# Reading a minibinder's interface with a PH domain-containing protein

The target is a PH domain-containing protein from Cytophagales, possibly just one domain of it.

Target sequence: MEKRWVDKIYTFLVDAEGQPVSKKFDLDKNVKVVHGIVMSSDKPNLLFYRGSQRIELSGEELYPEDFESKMFMSGLAVPPDQKYKSLGNGVVAGNGELKIQFKDTHNPNAAFSAYKVIIGLLCEMK

Starting minibinder: SSSRREEILELIRERKEEKMDKLSPEAREFYDEVLKAFANTPDEDLDSYTVSAIILSLLEREIPKIEESVVDDVVDVNNDLSDLFDEFFKKLQ

Structure prediction before any mutation:
Amino acid sequence: MEKRWVDKIYTFLVDAEGQPVSKKFDLDKNVKVVHGIVMSSDKPNLLFYRGSQRIELSGEELYPEDFESKMFMSGLAVPPDQKYKSLGNGVVAGNGELKIQFKDTHNPNAAFSAYKVIIGLLCEMK
Amino acid sequence: SSSRREEILELIRERKEEKMDKLSPEAREFYDEVLKAFANTPDEDLDSYTVSAIILSLLEREIPKIEESVVDDVVDVNNDLSDLFDEFFKKLQ
Repeated sequence: MEKRWVDKIYTFLVDAEGQPVSKKFDLDKNVKVVHGIVMSSDKPNLLFYRGSQRIELSGEELYPEDFESKMFMSGLAVPPDQKYKSLGNGVVAGNGELKIQFKDTHNPNAAFSAYKVIIGLLCEMK
Repeated sequence: SSSRREEILELIRERKEEKMDKLSPEAREFYDEVLKAFANTPDEDLDSYTVSAIILSLLEREIPKIEESVVDDVVDVNNDLSDLFDEFFKKLQ
């Protein structure tokens, strides 16, 4: 049987310079394994220069505090099937709790304005 | 008999029609971009992985073109289509 693949997209708003944003998302109960992460924004340059976050799934820290958002961002030249940052063999969804602790940090290359952060998960379905 | 492409295009068109009353203009345009992308995709490439990758790529391309206040409208279309396609591919197993 072939695995069934689904992308799950979550969003949150960054509407104040330097403000931390804490979000918890509940994954679909039918998600078995998460295999990849991608990040984007309506203002990609702001996310690229200013964003960092801690990422936790089902109590497991996947990336520590201050892990830069740019490490999850892809350019338009990257083929669609290569846009996700791989989680290796995958992370079992467990209780399905995705926790994001995001920080916006001043950067002279990107003056602040409100931006929406997009987090996409490449999911294997049960 | 229909090709995989034609089945997927019809599925998207039907879902768009079902949701039409609730869609913002930006969400309607995203449906149209998805339809264009799949119209140009060979049948051989239309598996769940490639379908998911195409929708994500379109989302990343289109989001910077809209105001942040309507981003969720487009993301909702992406997530709804992802679930619709999972149901489609599950039936093929």

The 93-residue binder sits on the target using helices 3 and 4. Helix 3 runs from target Trp5, past Pro80 and Tyr84, to Pro44. Helix 4 follows the target strand containing Arg4 through Thr11, mixing hydrogen bonds, salt bridges and nonpolar packing.

All structures and outcomes here come from computational prediction and scoring of the interface, not from measurement. Each variant is compared with the baseline, the best design so far, and substitutions always refer to the binder.

## The helices and their flanking loops

Problem: What do E60H+E68D do in helix 3 and the following loop?

Solution: The variant comes out far behind in the prediction. Binder Glu60 forms a salt bridge with target Lys83, whereas histidine lies against target Val38 and Ser40. Asp68 gains a backbone hydrogen bond to target Lys116 but sits near the like charge of target Asp42. Either electrostatic change could be costly.

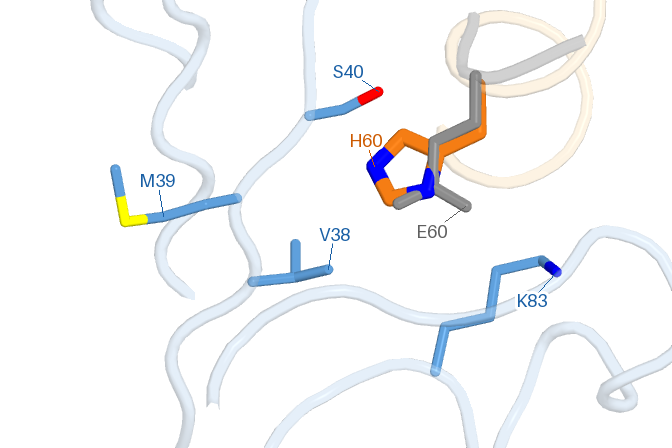
E60H near target Val38, Met39, Ser40 and Lys83, with the old side chain gray, the new one orange and target residues blue. In every panel, a dashed line is a polar contact in that particular model; the text goes by what most predictions agree on, which may be fewer bonds.

Problem: Does S2M, at the binder's N-terminus, matter?

Solution: The modelled interaction is essentially unchanged. Neither serine nor methionine holds a contact with the target, and the small shifts elsewhere have no net effect.

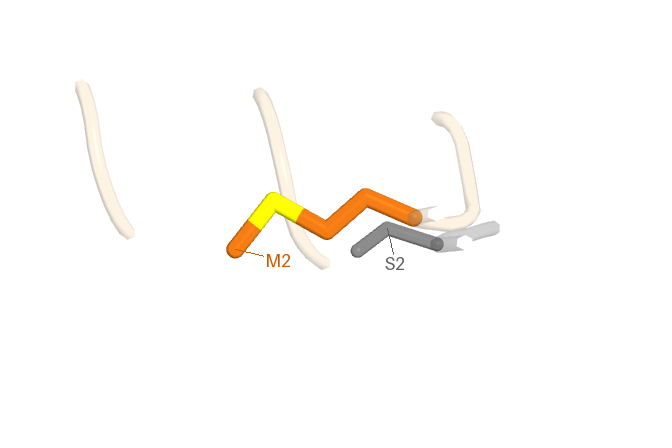
S2M, with no target residue close enough to draw.

Problem: How does D86S fare in helix 4?

Solution: It is predicted to be severely damaging. Binder Asp86 pairs with the charge of target Arg4 and rests against target Val6 and Met125. Serine still hydrogen-bonds to the arginine but loses the salt bridge and that packing, so a small neutral group seems a poor stand-in.

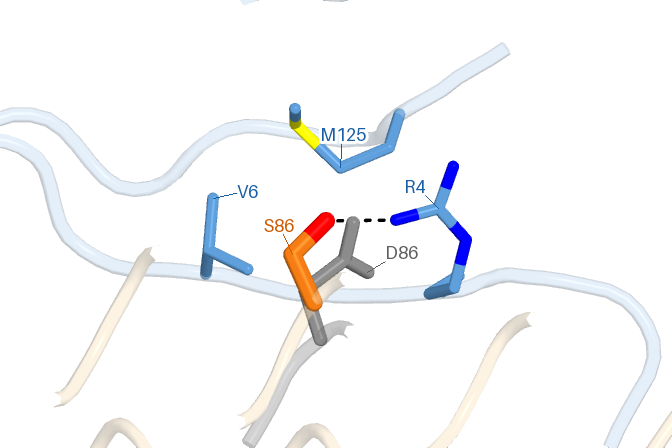
D86S beside target Arg4, Val6 and Met125.

Problem: What about E68K+S82I, in the loop and helix 4?

Solution: The pair is computed to be highly unfavorable, with no reliable placement of the binder. In the baseline, Glu68 only grazes the target, while Ser82 hydrogen-bonds to target Asp7. Isoleucine has no hydroxyl to offer, a plausible cost, though Lys68 may also contribute.

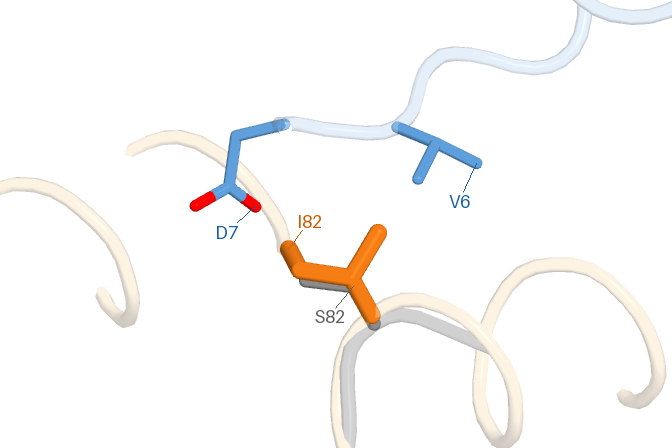
S82I near target Val6 and Asp7, with the variant overlaid on the earlier pose.

Problem: What follows from P64D+K90Q, one in each helix?

Solution: The modelled interaction gets weaker. Binder Pro64 packs against target Pro44, a nonpolar contact that aspartate largely gives up while bringing a like charge near target Asp42. Gln90 stays against target Arg4 without lysine's repulsion. Chemistry makes position 64 the likelier cause.

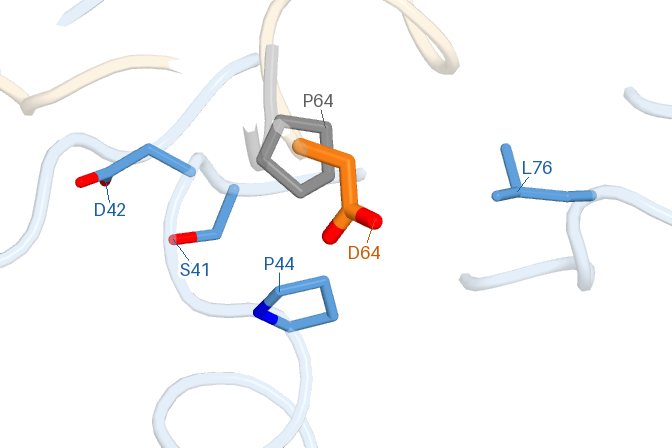
P64D near target Ser41, Asp42, Pro44 and Leu76.

Problem: How do S48D+Q93G, in helix 3 and at the C-terminus, affect the design?

Solution: The variant falls well behind in the prediction, and its pose is uncertain. Baseline Ser48 hydrogen-bonds to the backbone of target Trp5. Gln93 does the same with target Glu2 and lies against target Met1 and Arg4. Aspartate swaps a hydroxyl for a charge and glycine removes a side chain, so either could be responsible.

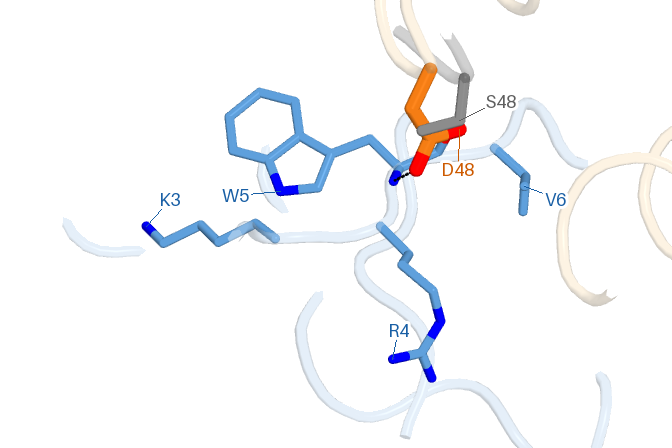
S48D beside target Lys3, Arg4, Trp5 and Val6.

Problem: What does E68M do in the loop between the helices?

Solution: It comes out ahead in the prediction. Where glutamate only brushes the surface, methionine settles against target Leu13, Asp42, Ala114 and Tyr115. A flexible, uncharged chain likely suits this partly nonpolar patch and avoids repelling Asp42. Although binder Asn78 and Ser82 each lose a hydrogen bond to target Asp7, E68M joins the baseline.

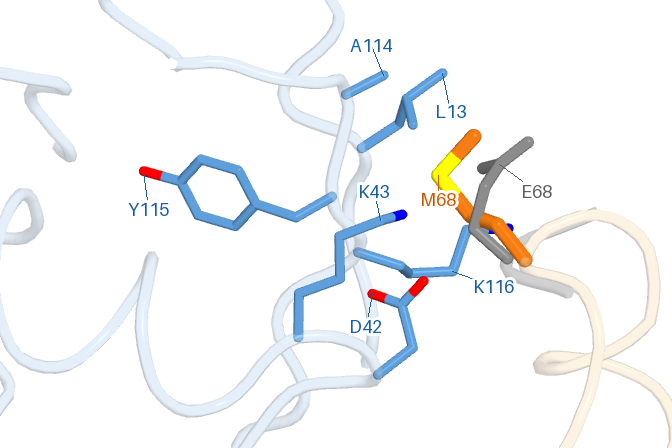
E68M among target Leu13, Asp42, Lys43, Ala114, Tyr115 and Lys116.

## Along the target's N-terminal strand

Problem: What is the effect of N79V, midway along helix 4?

Solution: It is computed to be strongly unfavorable, and no dependable pose emerges. Binder Asn79 touches target Ile9 and hydrogen-bonds to its backbone. Valine's side chain cannot make that bond, which suggests the amide helps hold the helix against the strand.

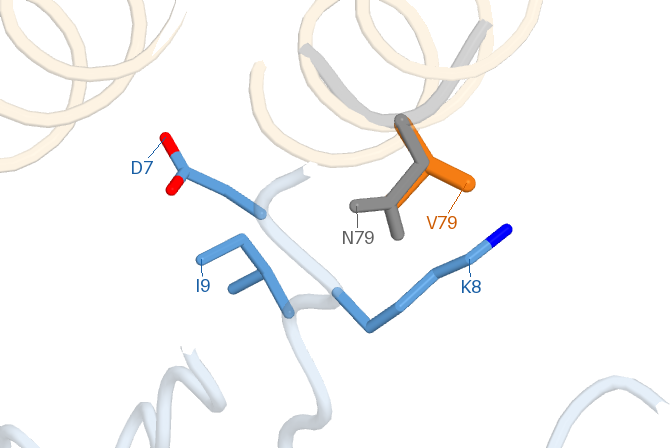
N79V near target Asp7, Lys8 and Ile9, superimposed on the earlier pose.

Problem: How do S52Y+I63V play out in helix 3?

Solution: The modelled interaction gets much weaker. Binder Ser52 hydrogen-bonds to the backbone of target Trp5; tyrosine loses that bond and spreads over target Trp5, Val6 and Asp7. Val63 keeps isoleucine's contact with target Asp42 and adds target Ile118. The ring may be too bulky, but the effects are not separated here.

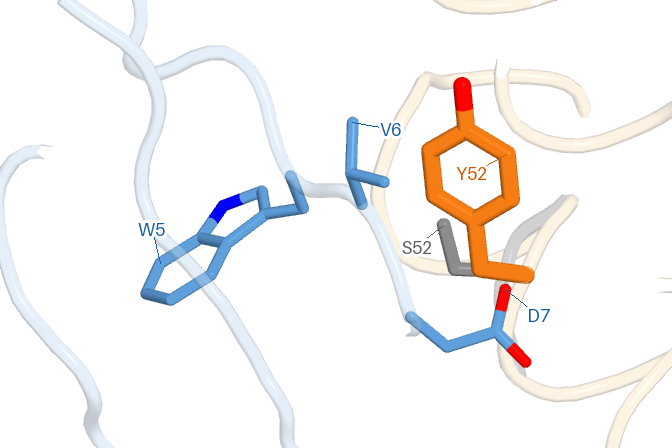
S52Y against target Trp5, Val6 and Asp7.

Problem: And S52W+V71N, in helices 3 and 4?

Solution: This combination is predicted to be very damaging and leaves the binder's position unresolved. Tryptophan puts a larger ring where Ser52 meets the target backbone. Asparagine makes position 71 polar, where valine leans on target Lys116. Crowding and lost packing are both possible.

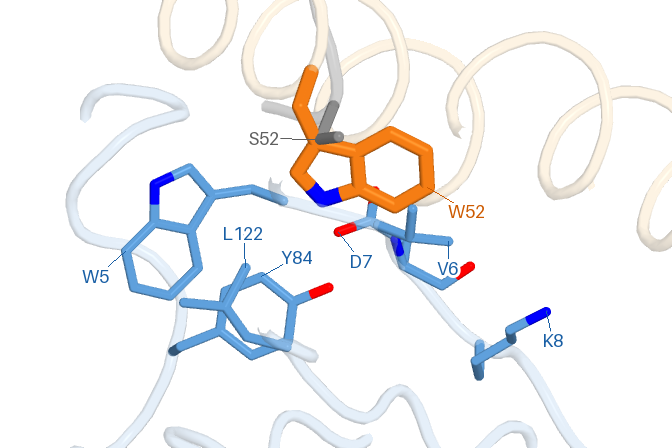
S52W overlaid on the earlier pose, near target Trp5, Val6, Asp7, Lys8, Tyr84 and Leu122.

Problem: What happens with D72K, early in helix 4?

Solution: It lands far behind in the prediction, without a trustworthy pose. Binder Asp72 hydrogen-bonds to target Thr11 and forms a salt bridge with target Lys116. Reversing the charge probably turns that attraction into repulsion.

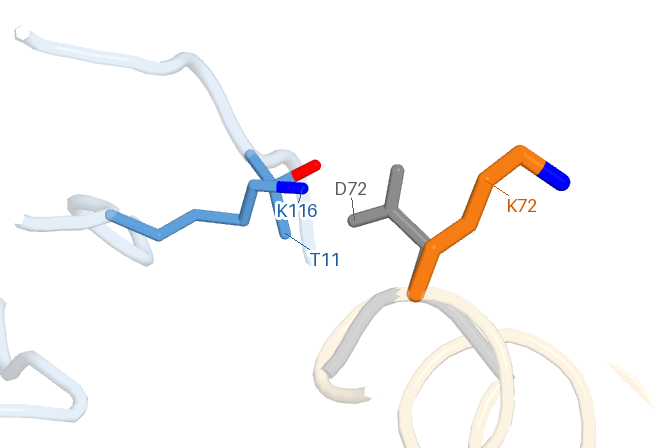
D72K near target Thr11 and Lys116, placed on the earlier pose.

Problem: What do I55L+N78T do in helices 3 and 4?

Solution: The modelled interaction gets stronger. Ile55 has no steady target contact, and leucine only grazes target Asp7. Asn78 skims target Asp7 and Ile9, threonine just Ile9. Binder Ser82 regains its hydrogen bond to the Asp7 backbone, hinting at better seating, but the direct contacts explain little. Both substitutions enter the baseline, with neither singled out.

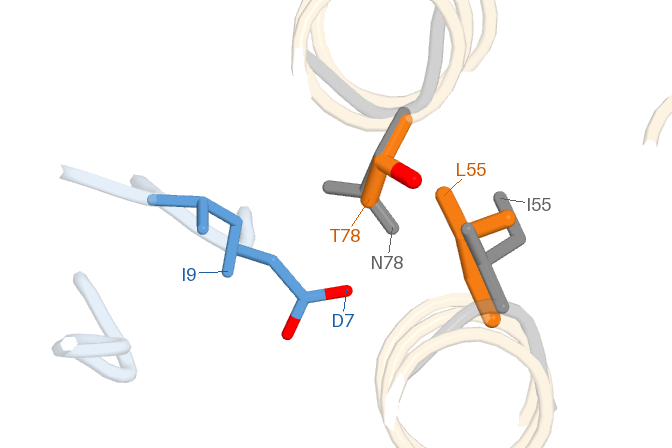
N78T and I55L near target Asp7 and Ile9.

Problem: What comes of L56V+I63V in helix 3?

Solution: The pair is predicted to be tolerated, with no real gain. Binder Leu56 touches target Val38 and Tyr84, while the shorter valine reaches only Tyr84. Val63 again adds target Ile118 to its contact with Asp42, perhaps compensating. This points toward tyrosine as the trouble in S52Y+I63V.

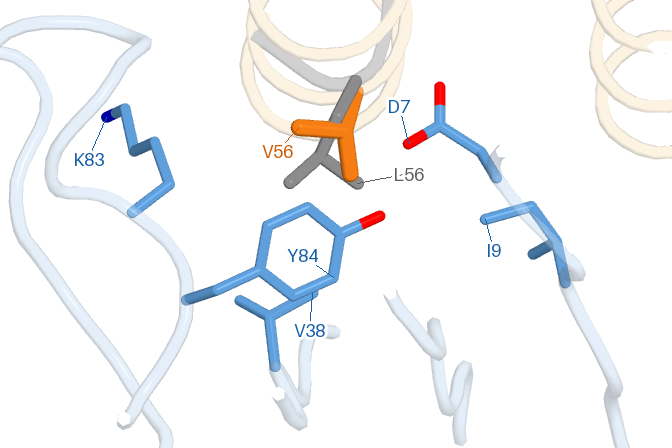
L56V among target Asp7, Ile9, Val38, Lys83 and Tyr84.

Problem: Where do S52Y+S82N, one on each helix, leave the design?

Solution: Far behind in the prediction. Tyr52 again covers target Trp5, Val6 and Asp7, this time keeping the hydrogen bond to Trp5, though binder Ser48 loses its own. Asn82 retains serine's bond to the target Asp7 backbone but not its packing. Every variant with a ring at 52 fares poorly, suggesting limited room, although each carries another substitution.

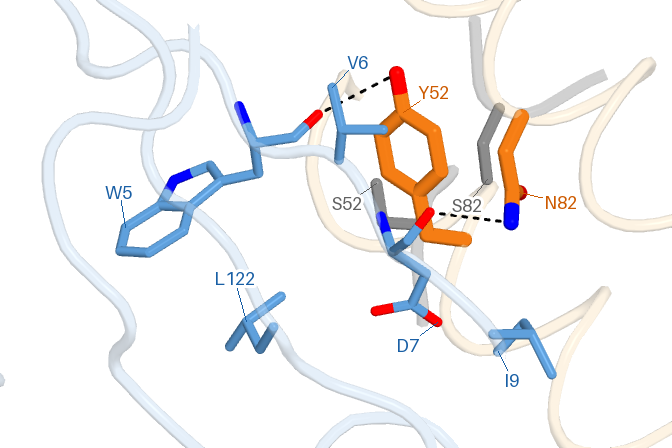
S52Y and S82N near target Trp5, Val6, Asp7, Ile9 and Leu122.

## The Arg4 site and the face of helix 3

Problem: How does K90E fare late in helix 4?

Solution: It finishes level in the prediction. Glutamate rests against target Arg4 as lysine does, removing the like-charge pairing without forming a salt bridge. Charge seems unimportant here, which fits P64D being the costly part of P64D+K90Q.

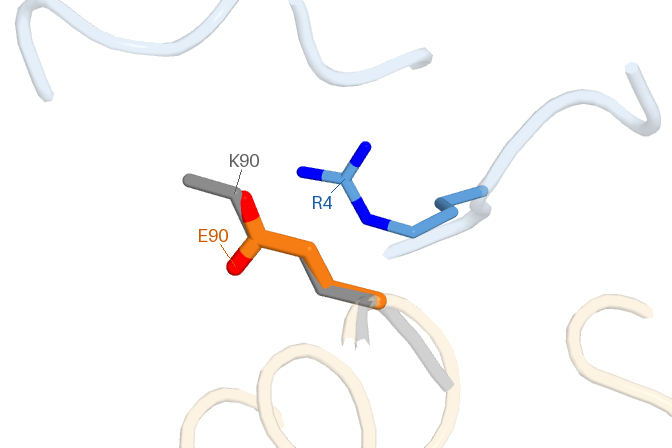
K90E beside target Arg4.

Problem: What does Y49H do near the start of helix 3?

Solution: The modelled interaction holds about steady. Binder Tyr49 contacts target Trp5, Asp81 and Leu122 and hydrogen-bonds to the Asp81 backbone. Histidine keeps only Trp5, while binder Phe89 picks up target Arg4. A smaller ring apparently suffices.

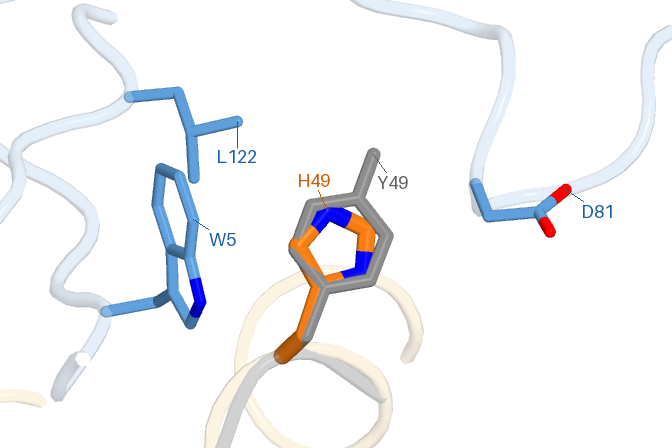
Y49H near target Trp5, Asp81 and Leu122.

Problem: What is the result of L55F+L59F in helix 3?

Solution: Together they are computed to be very unfavorable. Phe55, like leucine, hardly reaches target Asp7. Phe59 keeps leucine's contact with target Ile9 and adds target Ile118. Yet binder Ser52 trades its bond to the target Trp5 backbone for one to Asp7, and binder Tyr49 leaves target Leu122. The added bulk may displace the helix.

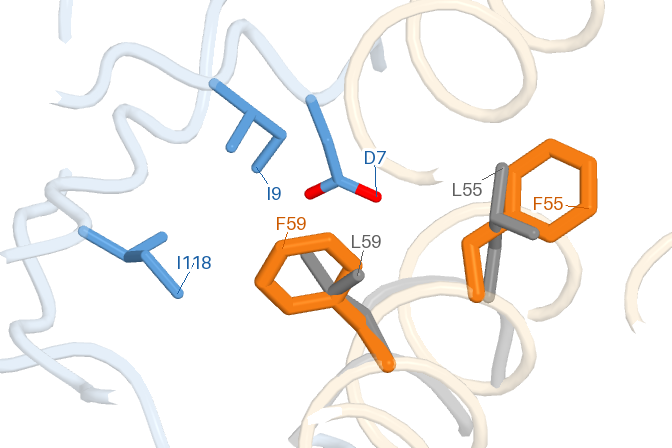
L59F and L55F near target Asp7, Ile9 and Ile118.

Problem: How does helix 3 respond to S57G?

Solution: The substitution is computed to be neutral. Binder Ser57 lies against target Pro80 and Lys83, whereas glycine only skims Pro80. Those serine contacts seem to contribute little.

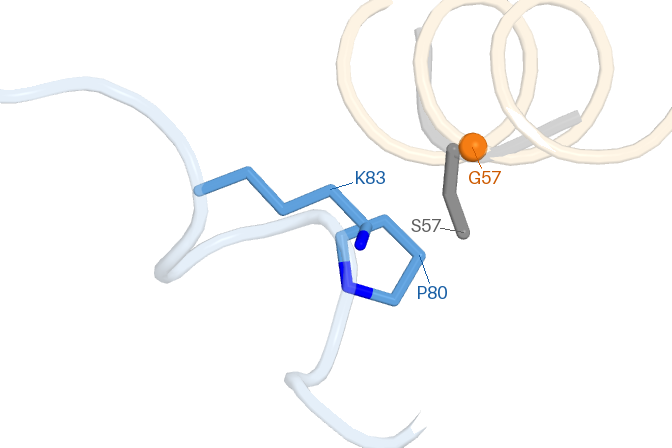
S57G near target Pro80 and Lys83.

Problem: And S57T, at the same position?

Solution: The prediction barely moves. Threonine preserves the contacts with target Pro80 and Lys83, and its extra methyl group brings no evident benefit. The baseline keeps serine.

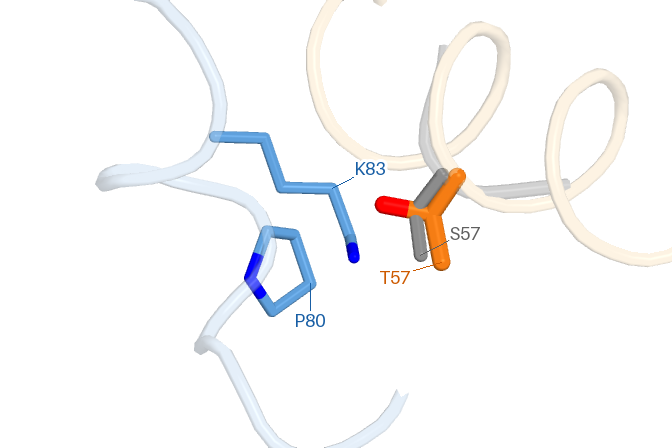
S57T beside target Pro80 and Lys83.

## What this target wants from a binder

The best design carries I55L+E68M+N78T. It comes out far ahead of the start in the prediction, with a confidently modelled interface.

Final sequence: SSSRREEILELIRERKEEKMDKLSPEAREFYDEVLKAFANTPDEDLDSYTVSAILLSLLEREIPKIEMSVVDDVVDVTNDLSDLFDEFFKKLQ

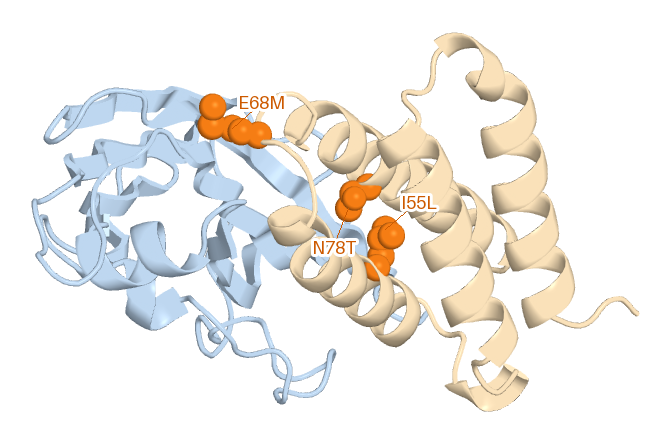
The whole final complex, with the target pale blue, the binder pale orange and side chains that differ from the start as orange spheres.

The predictions favor specific polar partners along helix 4: an acid at binder position 72 for target Lys116 and Thr11, asparagine at 79 for the target Ile9 backbone, and aspartate at 86 for target Arg4. In the loop, they favor methionine at 68, against the patch around target Leu13 and Tyr115. Each of these is supported by a single substitution.

Paired substitutions give softer guidance. They favor leucine at binder position 55 together with threonine at 78, and suggest keeping small serines at 48, 52 and 82 beside the target strand. They also suggest retaining leucine at 59 by target Ile9, glutamate at 60 for target Lys83, and proline at 64 against target Pro44. Binder positions 2, 49, 57 and 90 accept the single changes tried, and 56 and 63 accept valine together.

The predictions argue against a positive charge facing target Lys116 and against losing the amide at binder position 79 or the acid at 86. More tentatively, they disfavor acids near target Asp42 and aromatic rings at binder positions 52, 55 and 59, where extra contact can come with a weaker modelled interaction.